# A Nanobody on the DUF6898 Protein: Reading an Interface Change by Change

The target is a DUF6898 domain-containing protein from a Rhodospirillales bacterium; the sequence shown may be one domain of it. The binder is a nanobody, a single antibody domain whose loops, CDR1 to CDR3, stand on a framework. Both chains are numbered sequentially from their first residue.

Target sequence: MEYKNVKLRKVYFEFHQVGRARKCVAIDPITGREITMVCAPGYSVSALKKMAARKLAYVIWKDREKRRQT

Starting binder: QVQLQESGGGLVQAGGSLRLSCAASGRLSSNALMAWFRQTPGKEREFVAAIRWSSGTTLYADSVKGRLTISRGNAKNTVSLQMNVLKPDDTAVYYCAAAPGGPGSSWRYWGQGTQVTVSS

Structure prediction before any mutation:
């Protein structure tokens, strides 16, 4: 099932270093939902943001589908 | 369980300033995200700003950047919203909200709101 119908208005990001790992947190301000992604070095900030936003959209879609089935 | 209480709202002339405060009671996770929202009657609640409790990292809606500043307050378990160069469009009920952070997080806790009215 594709999550393409989930339209996030604005996604916010936090970046922080935890030891040798860089982490990106994507936050949907409407729901307060967030995801954390550990990323390998060498990815641009833009690429990391896109990847994290896609994961967040999936999580929000999955939450909405679970509600529909109950 | 967390309870949130806003204070500092009121009536102010355009161009003026207000400082809102939100006190949290109960246990918030160290990774909590504290936020301000605002709402005018008949409109959807609007995100204004948030701060990550542990790191102090701030997030702002584009509409308020540069005029409104979220910070951790001087008192324990408080956040503040400094509101400068206020415009009539800033008139709204302002709500404090908190999310515990991490997997499964959402805006679980909400205050009752404080009215801000900006006269032209």
């Amino acid at each position: 099932m594709e999550y393409k119908n989930v339209k996030l208005r604005k996604v916010y990001f936090e970046f922080h270093q935890v030891g040798r790992a860089r982490k990106c947190v994507a936050i949907d301000p409407i729901t307060g939902r967030e995801i954390t992604m550990v990323c390998a070095p060498g990815y641009s900030v833009s690429a990391l943001k896109k990847m994290a936003a896609r994961k967040l959209a999936y999580v929000i879609w999955k939450d909405r589908e679970k509600r529909r089935q109950t | 369980q967390v309870q949130l209480q806003e204070s500092g709202g009121g009536l102010v002339q355009a161009g003026g300033s207000l400082r809102l405060s939100c006190a949290a009671s109960g246990r918030l996770s160290s990774n909590a995200l504290m936020a301000w929202f605002r709402q005018t009657p008949g409109k959807e609640r609007e995100f204004v700003a948030a701060i990550r409790w542990s790191s102090g990292t701030t997030l702002y809606a584009d509409s308020v950047k540069g005029r409104l500043t979220i910070s951790r307050g001087n008192a324990k378990n408080t956040v503040s919203l400094q509101m400068n160069v206020l415009k009539p469009d800033d008139t709204a009920v302002y709500y404090c909200a908190a999310a515990p952070g991490g997997p499964g997080s959402s805006w679980r806790y909400w205050g009752q709101g404080t009215q801000v009215t900006v006269s032209s």

No laboratory measurement enters this account: structures and effects on binding alike are computed.

In the starting model, the binder faces target strands carrying Tyr12, Glu14 and Glu34, and the loop from Pro29 to Thr31. Binder Arg52, in CDR2, forms salt bridges with target Glu14 and Glu34. Beside it, Leu59 rests against Tyr12, and framework Phe47 covers Tyr12 and Pro29. Framework Tyr60 hydrogen-bonds to Tyr12 through its backbone, while Asp62 pairs with Lys10. In CDR3, the backbone of Gly102 bonds to Glu34. Trp107 lies on Thr31 and Gly32, its side chain bonded to the backbone of Pro29 and its own backbone to that of Thr31.

Each step alters the template, the best design so far.

## Step 1: R52V, L59I, G102S

Three binder residues change. Arg52 holds the two target glutamates, Leu59 lies on Tyr12, and Gly102 offers its backbone to Glu34. Once all three changes are in, the binder is predicted to bind the target far more loosely, and the template stays as it is. The model yields no trustworthy pose, so new contacts cannot be read. A likely factor is valine's lack of charge opposite two acids, though the changes are not separated.

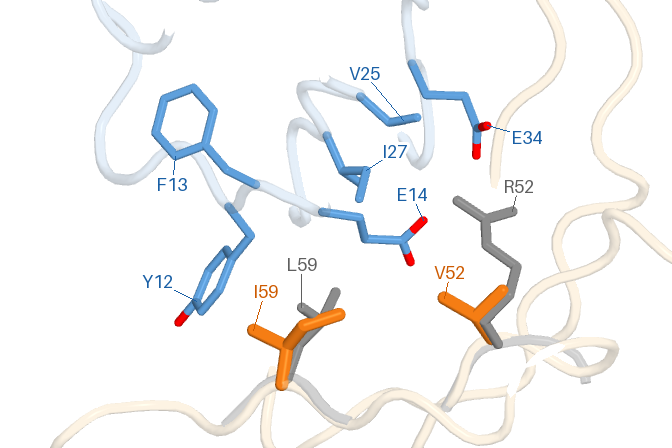
Close-up of R52V and L59I laid onto the earlier design's pose, near target Tyr12, Glu14 and Glu34; the old side chains are gray, the new ones orange and the target's residues blue. Dashes in these pictures mark polar contacts in a single prediction; only those that persist from model to model count as bonds in the text.

## Step 2: R52L, L59K, S105R

Arg52 and Leu59 change again, with the same contacts at stake. In CDR3, Ser105 makes only slight contact with target Gly32, Arg33 and Glu34. Quick pass on R52L, L59K, S105R: the set seems, by prediction, to hurt binding badly. The template is kept. Again the pose is too uncertain to interpret. Leucine, like valine, cannot replace arginine's charge, which may contribute, but the two new basic residues could matter too.

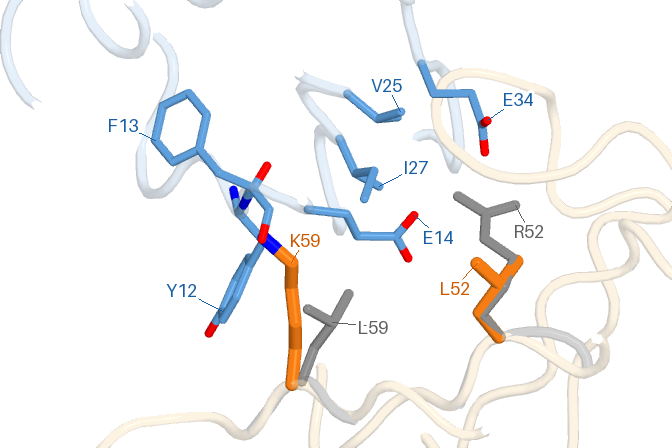
Close-up of R52L and L59K laid onto the earlier design's pose, near target Tyr12, Glu14 and Glu34.

## Step 3: T57H, L59M, G104S

Thr57, in CDR2, just reaches target Glu14; Leu59 lies on Tyr12; Gly104, in CDR3, brushes Arg33. With T57H, L59M and G104S, this binder is predicted to grip the target better, and all three changes enter the template. His57 now rests against Glu14, Met59 keeps Tyr12, and Ser104 touches Arg33 as lightly as glycine did. Histidine's larger side chain probably helps it cover Glu14, but the gain belongs to the set.

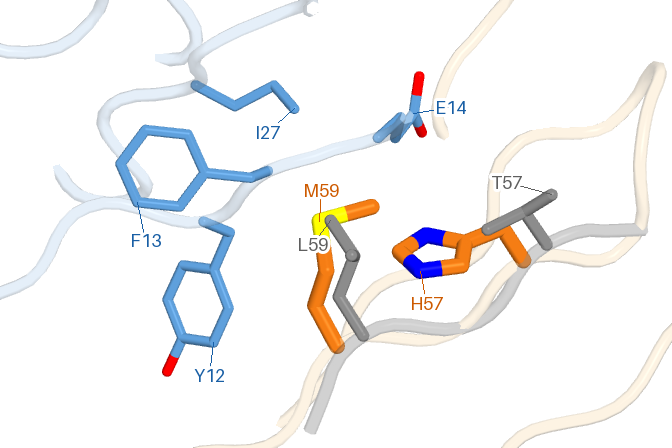
Close-up of T57H and L59M, near target Tyr12, Phe13, Glu14 and Ile27.

## Step 4: L33I, M59E

Leu33, in CDR1, lightly touches target Glu14, Ile27 and Glu34, while Met59 covers Tyr12. Once both changes are made, the binder is predicted to bind the target more loosely; the template is unchanged. Ile33 settles on Ile27 and Glu59 still lies on Tyr12, but binder Lys65 now sits near target Lys10, like charge beside like. Glutamate may simply be a poorer partner than methionine for Tyr12's aromatic ring.

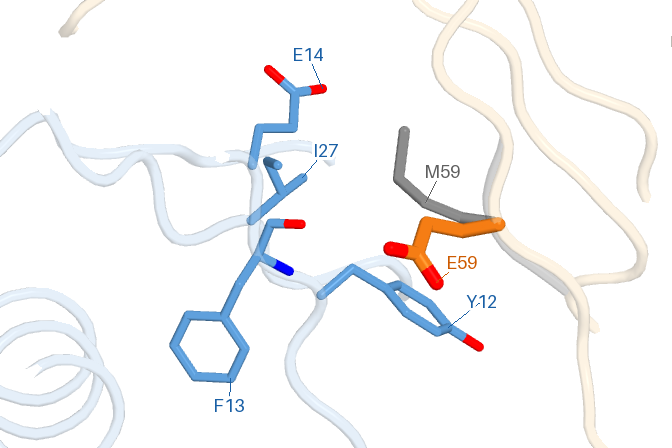
Close-up of M59E, near target Tyr12, Phe13, Glu14 and Ile27.

## Step 5: L33N, S105G, S106N

Leu33 has the light contacts just described. Ser105 and Ser106, neighbors in CDR3, lightly touch the target stretch Thr31 to Glu34, with Ser106 confined to Thr31 and Gly32. Quick pass on L33N, S105G, S106N: by prediction, this seems to hurt binding badly, and the template stands. No reliable pose emerges. Asparagine is polar where leucine is greasy, a possible cost at position 33, but the data cannot assign blame.

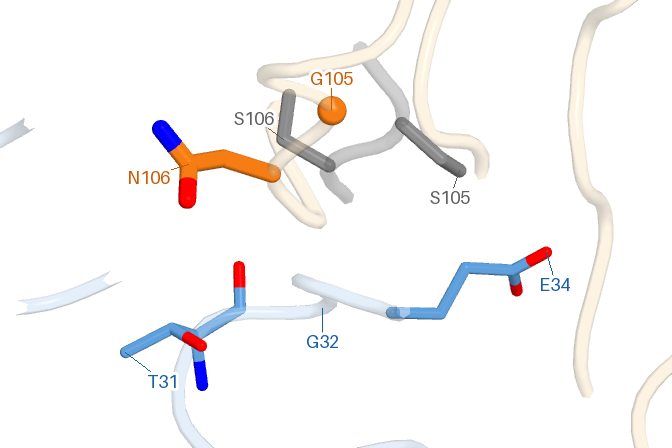
Close-up of S105G and S106N, near target Thr31, Gly32 and Glu34.

## Step 6: W53L, S106Y

Trp53, in CDR2, has no lasting contact with the target, and Ser106 only skims Thr31 and Gly32. With W53L and S106Y, this binder is predicted to grip the target better; both changes join the template. Leu53 also stays clear of the target. Tyr106 extends its light contact to Arg33, and the unchanged His57 gains a hydrogen bond to Glu14. Tyrosine's greater size may explain the wider reach, though the two changes are not tested apart.

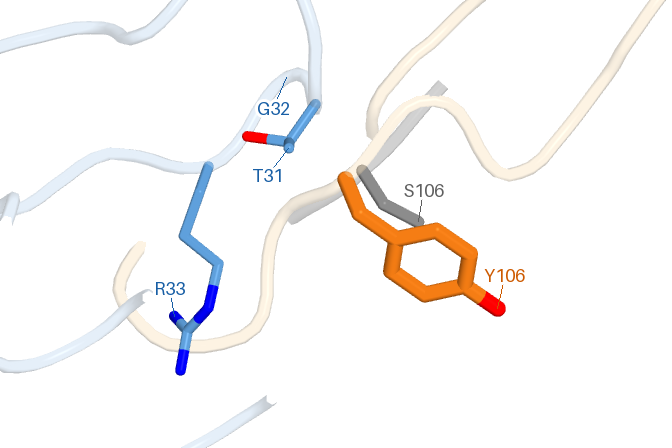
Close-up of S106Y, near target Thr31, Gly32 and Arg33.

## Step 7: R52S, S105L, W107Y

Arg52 bridges Glu14 and Glu34, and Ser105 now rests against Glu34. Trp107 covers Thr31 and Gly32 and bonds to the backbone of Pro29 and Thr31. Once these three are replaced, the binder is predicted to bind the target far more loosely, so the template remains. The pose is again unreliable. Serine is short and uncharged, and so is unlikely to stand in for Arg52; the shares of the other two changes remain unknown.

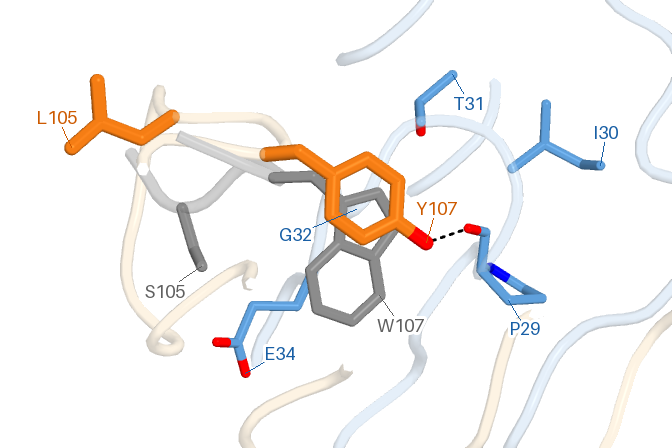
Close-up of S105L and W107Y, near target Pro29, Ile30, Thr31, Gly32 and Glu34.

## Step 8: L33H, G101A, Y106L

Leu33 lightly meets Ile27 and Glu34, Gly101 in CDR3 grazes Glu34, and Tyr106 skims Thr31, Gly32 and Arg33. Quick pass on L33H, G101A, Y106L: the set seems, by prediction, to hurt binding, and the template holds. Yet His33 bonds to Glu14 and lies on Ile27, Leu106 covers Thr31 and Arg33, and Ala101 is little different from glycine. Arg52, Met59 and Ser105 gain contacts as well. The contacts do not explain this loss.

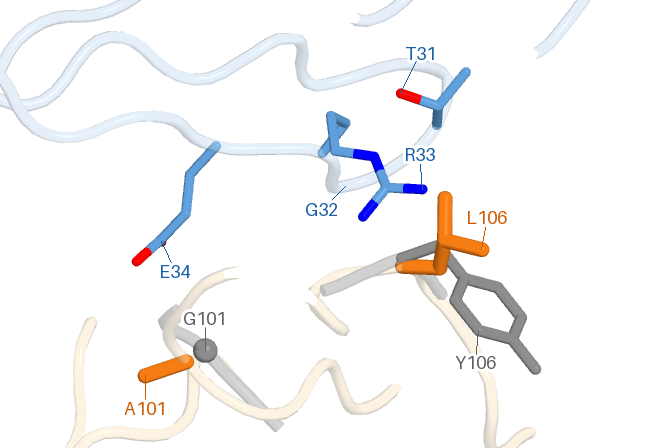
Close-up of G101A and Y106L, near target Thr31, Gly32, Arg33 and Glu34.

## Step 9: H57T, M59L, Y106E

The first two changes restore the starting residues. His57 lies on Glu14 and bonds to it, Met59 covers Tyr12, and Tyr106 has its light contacts with Thr31 to Arg33. With H57T, M59L and Y106E, this binder is predicted to grip the target worse; the template is retained. Thr57 still touches Glu14 but without the hydrogen bond, Leu59 adds Ile27, and Glu106 has the same faint contacts as tyrosine. The missing bond to Glu14 may be part of the cost.

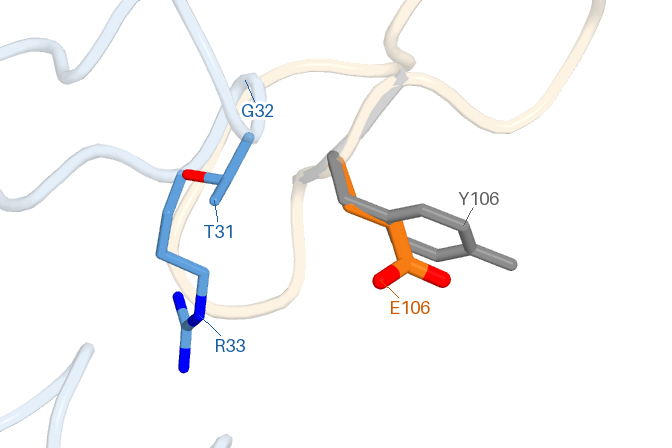
Close-up of Y106E, near target Thr31, Gly32 and Arg33.

## Step 10: R52K, G102N, Y106L

Arg52 keeps its two salt bridges, Gly102 its backbone bond to Glu34, and Tyr106 its light contacts. Once lysine, asparagine and leucine take their places, the binder is predicted to bind the target far more loosely, and the template does not move. No dependable pose results. Lysine preserves the positive charge, so if position 52 is at fault, charge alone is not enough; arginine's broader charged group may suit two acids better.

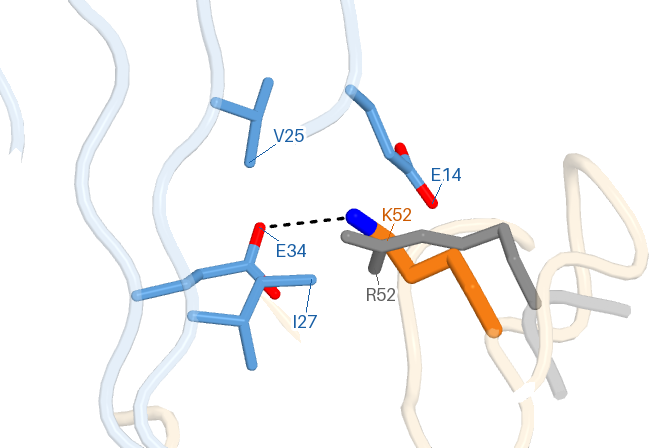
Close-up of R52K, near target Glu14, Val25, Ile27 and Glu34.

## Step 11: G101N, S105L, Y106W

Gly101 grazes Glu34, Ser105 rests against it, and Tyr106 skims Thr31 to Arg33. Quick pass on G101N, S105L, Y106W: by prediction, it seems to hurt binding, so the template stays. Trp106 covers Thr31, Arg33, Asp63 and Arg67, and Met59 gains Ile27. But Asn101 and Leu105 lose the target, and Gly102 loses its backbone bond to Glu34. The tryptophan's larger surface perhaps does not repay what is lost around Glu34.

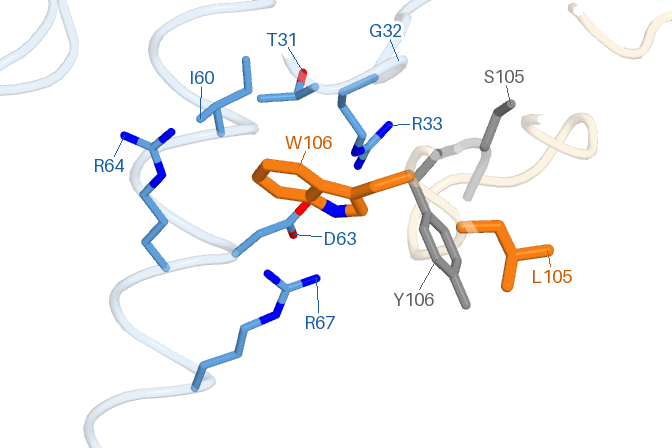
Close-up of S105L and Y106W, near target Thr31, Arg33, Asp63 and Arg67.

## Step 12: H57T, M59L, S104Y

His57 and Met59 again revert, giving up the same contacts with Glu14 and Tyr12, while Ser104 only touches Arg33. With H57T, M59L and S104Y, this binder is predicted to grip the target worse, and the template is kept. Thr57 barely reaches Glu14, Leu59 holds Tyr12, and Tyr104 gains nothing over serine. Pro103 also loses a backbone hydrogen bond to Arg33. Threonine's smaller size likely accounts for the weaker hold on Glu14.

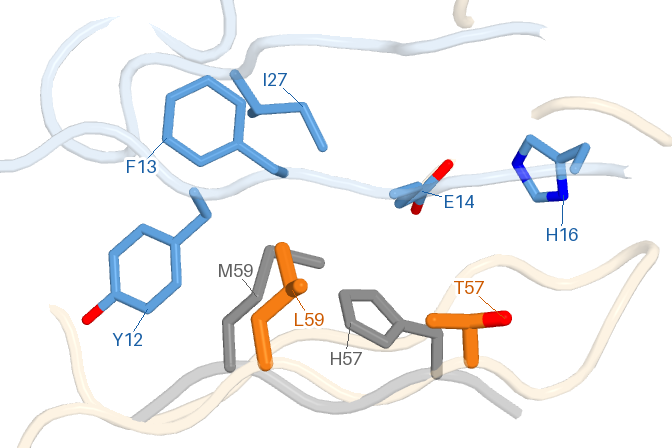
Close-up of H57T and M59L, near target Tyr12, Phe13, Glu14 and Ile27.

## Step 13: L33A, G102R

Leu33 lightly touches Ile27 and Glu34; Gly102 bonds to Glu34 through its backbone. Once both are changed, the binder is predicted to bind the target far more loosely, and the template is unaltered. Ala33 no longer reaches the target, and Arg102 only brushes Thr36. Tyr106 gains contact with Thr31 and Arg33 and a bond to Asp63, but Phe47 leaves Tyr12 and Pro103 loses its bond to Arg33. Arginine's bulk in place of glycine may disturb the loop.

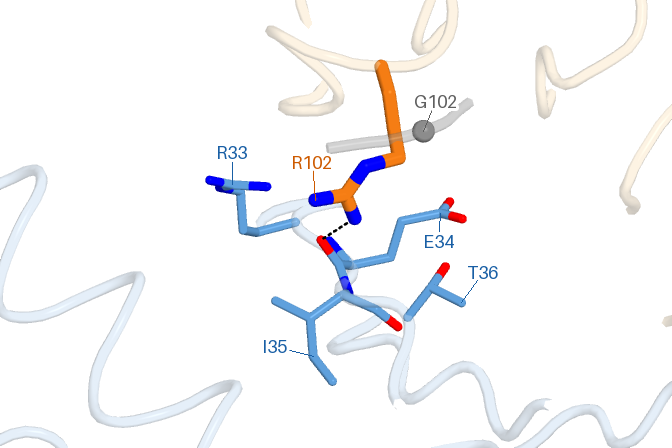
Close-up of G102R, near target Arg33, Glu34, Ile35 and Thr36.

## Step 14: S55N, A99T, W107Y

Ser55, in CDR2, has no lasting contact, and Ala99, in CDR3, only touches Gly32. Trp107 has its place on Thr31 and Gly32 and its bonds to the backbone of Pro29 and Thr31. Quick pass on S55N, A99T, W107Y: by prediction, the set seems to help binding, and all three enter the template. Asn55 grazes Glu14 and Thr99 rests on Gly32. Tyr107 keeps both bonds and also covers Pro29 and Ile30. Leu33 now meets Gly32, Phe47 trades Tyr12 for Ile30, and Arg52 lies closer on Glu14, while Gly102 and Pro103 lose their backbone bonds. Tyrosine, aromatic and polar at once, seems well matched to this loop.

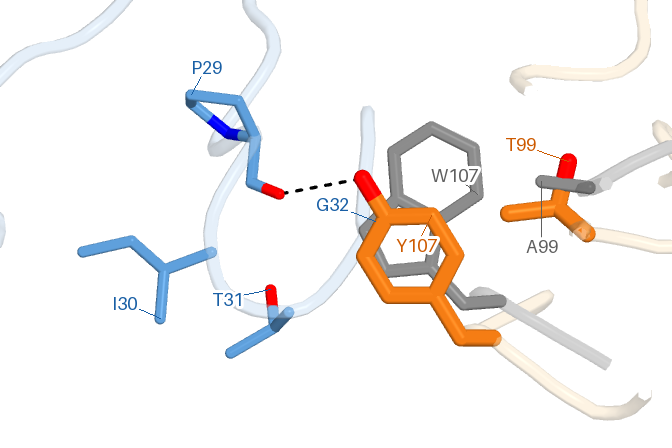
Close-up of A99T and W107Y, near target Pro29, Ile30, Thr31 and Gly32.

## Step 15: S104F, Y107F

Ser104 skims Arg33, and Tyr107 has the contacts just gained along Pro29 to Gly32. With S104F and Y107F, this binder is predicted to grip the target far worse; the template remains. Phe104 does no more than serine. Phe107 keeps Thr31 and Gly32 but loses Pro29, Ile30 and the side-chain bond. Phenylalanine lacks tyrosine's hydroxyl, the probable reason that bond disappears. Phe47 returns to Tyr12, but Leu33 and His57 give up contacts.

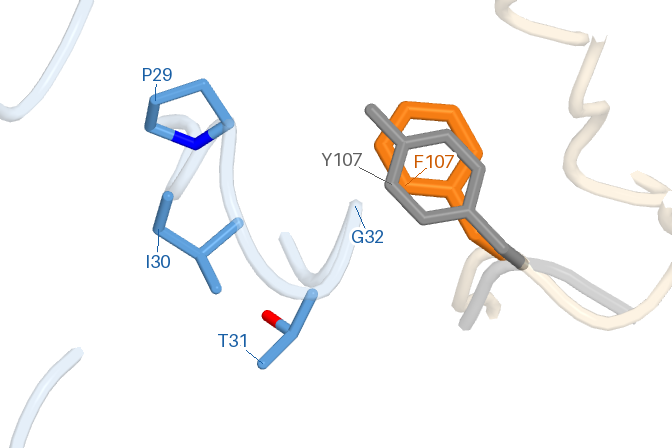
Close-up of Y107F, near target Pro29, Ile30, Thr31 and Gly32.

## Step 16: T58V, M59A, Y106F

Thr58, in CDR2, lightly touches Tyr12. Met59 covers Tyr12, Ile27 and Pro29, and Tyr106 now lies on Thr31, Arg33 and Asp63, with a hydrogen bond to Asp63. Once the three changes are in, the binder is predicted to bind the target far more loosely, and the template stands. Val58 and Ser105 gain backbone bonds, to Tyr12 and Arg33. Ala59 loses Ile27, and Phe106 keeps only Arg33. The missing hydroxyl at 106 and the shorter side chain at 59 are plausible costs.

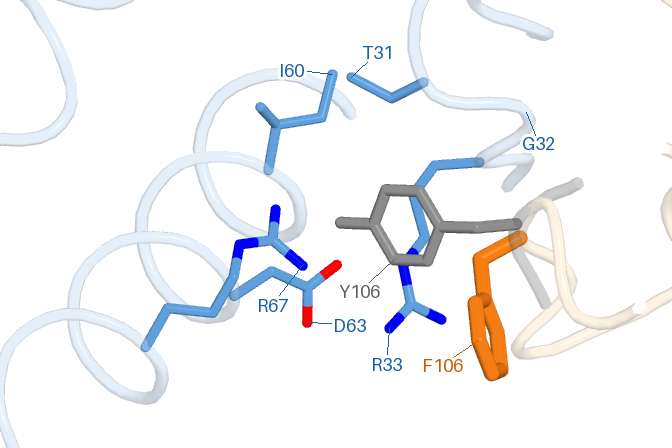
Close-up of Y106F, near target Thr31, Arg33, Asp63 and Arg67.

## The final design

The best design is the one formed at step 14. It carries W53L, S55N, T57H, L59M, A99T, G104S, S106Y and W107Y, and is predicted to bind far better than the start.

Final binder: QVQLQESGGGLVQAGGSLRLSCAASGRLSSNALMAWFRQTPGKEREFVAAIRLSNGHTMYADSVKGRLTISRGNAKNTVSLQMNVLKPDDTAVYYCAATPGGPSSYYRYWGQGTQVTVSS

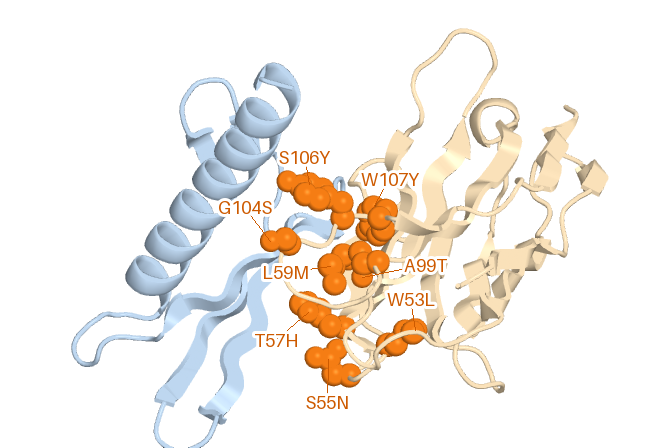
The whole final complex, with the target pale blue, the binder pale orange and the side chains that differ from the start shown as orange spheres.

## What this target wants from a binder

The predictions favor an arginine at binder position 52, facing target Glu14 and Glu34. Valine, leucine, serine and lysine all fare far worse there, though always alongside other changes. Nearby, they favor histidine at 57, able to cover Glu14 and bond to it, and a long, uncharged side chain at 59 against Tyr12, Ile27 and Pro29. Methionine belongs to the best design; leucine serves in the start, while sets with isoleucine, alanine, lysine or glutamate do worse.

Along target Pro29 to Gly32, position 107 calls for an aromatic side chain that can also hydrogen-bond. Tyrosine is favored, tryptophan serves earlier, and phenylalanine appears in a much weaker pair. Tyrosine is also favored at 106, where it reaches Arg33 and Asp63; asparagine, leucine, glutamate, tryptophan and phenylalanine all appear in weaker sets. Leucine at 33 and threonine at 99 add contact with Gly32.

The predictions advise against giving up the charge at 52, placing a charge at 59, or replacing Gly102, since serine, asparagine and arginine there all come with large losses. Ser105 is also best left alone. These cautions keep their doubt, because no change is tested by itself. Contact alone is a poor guide too: step 8 gains several and still falls behind.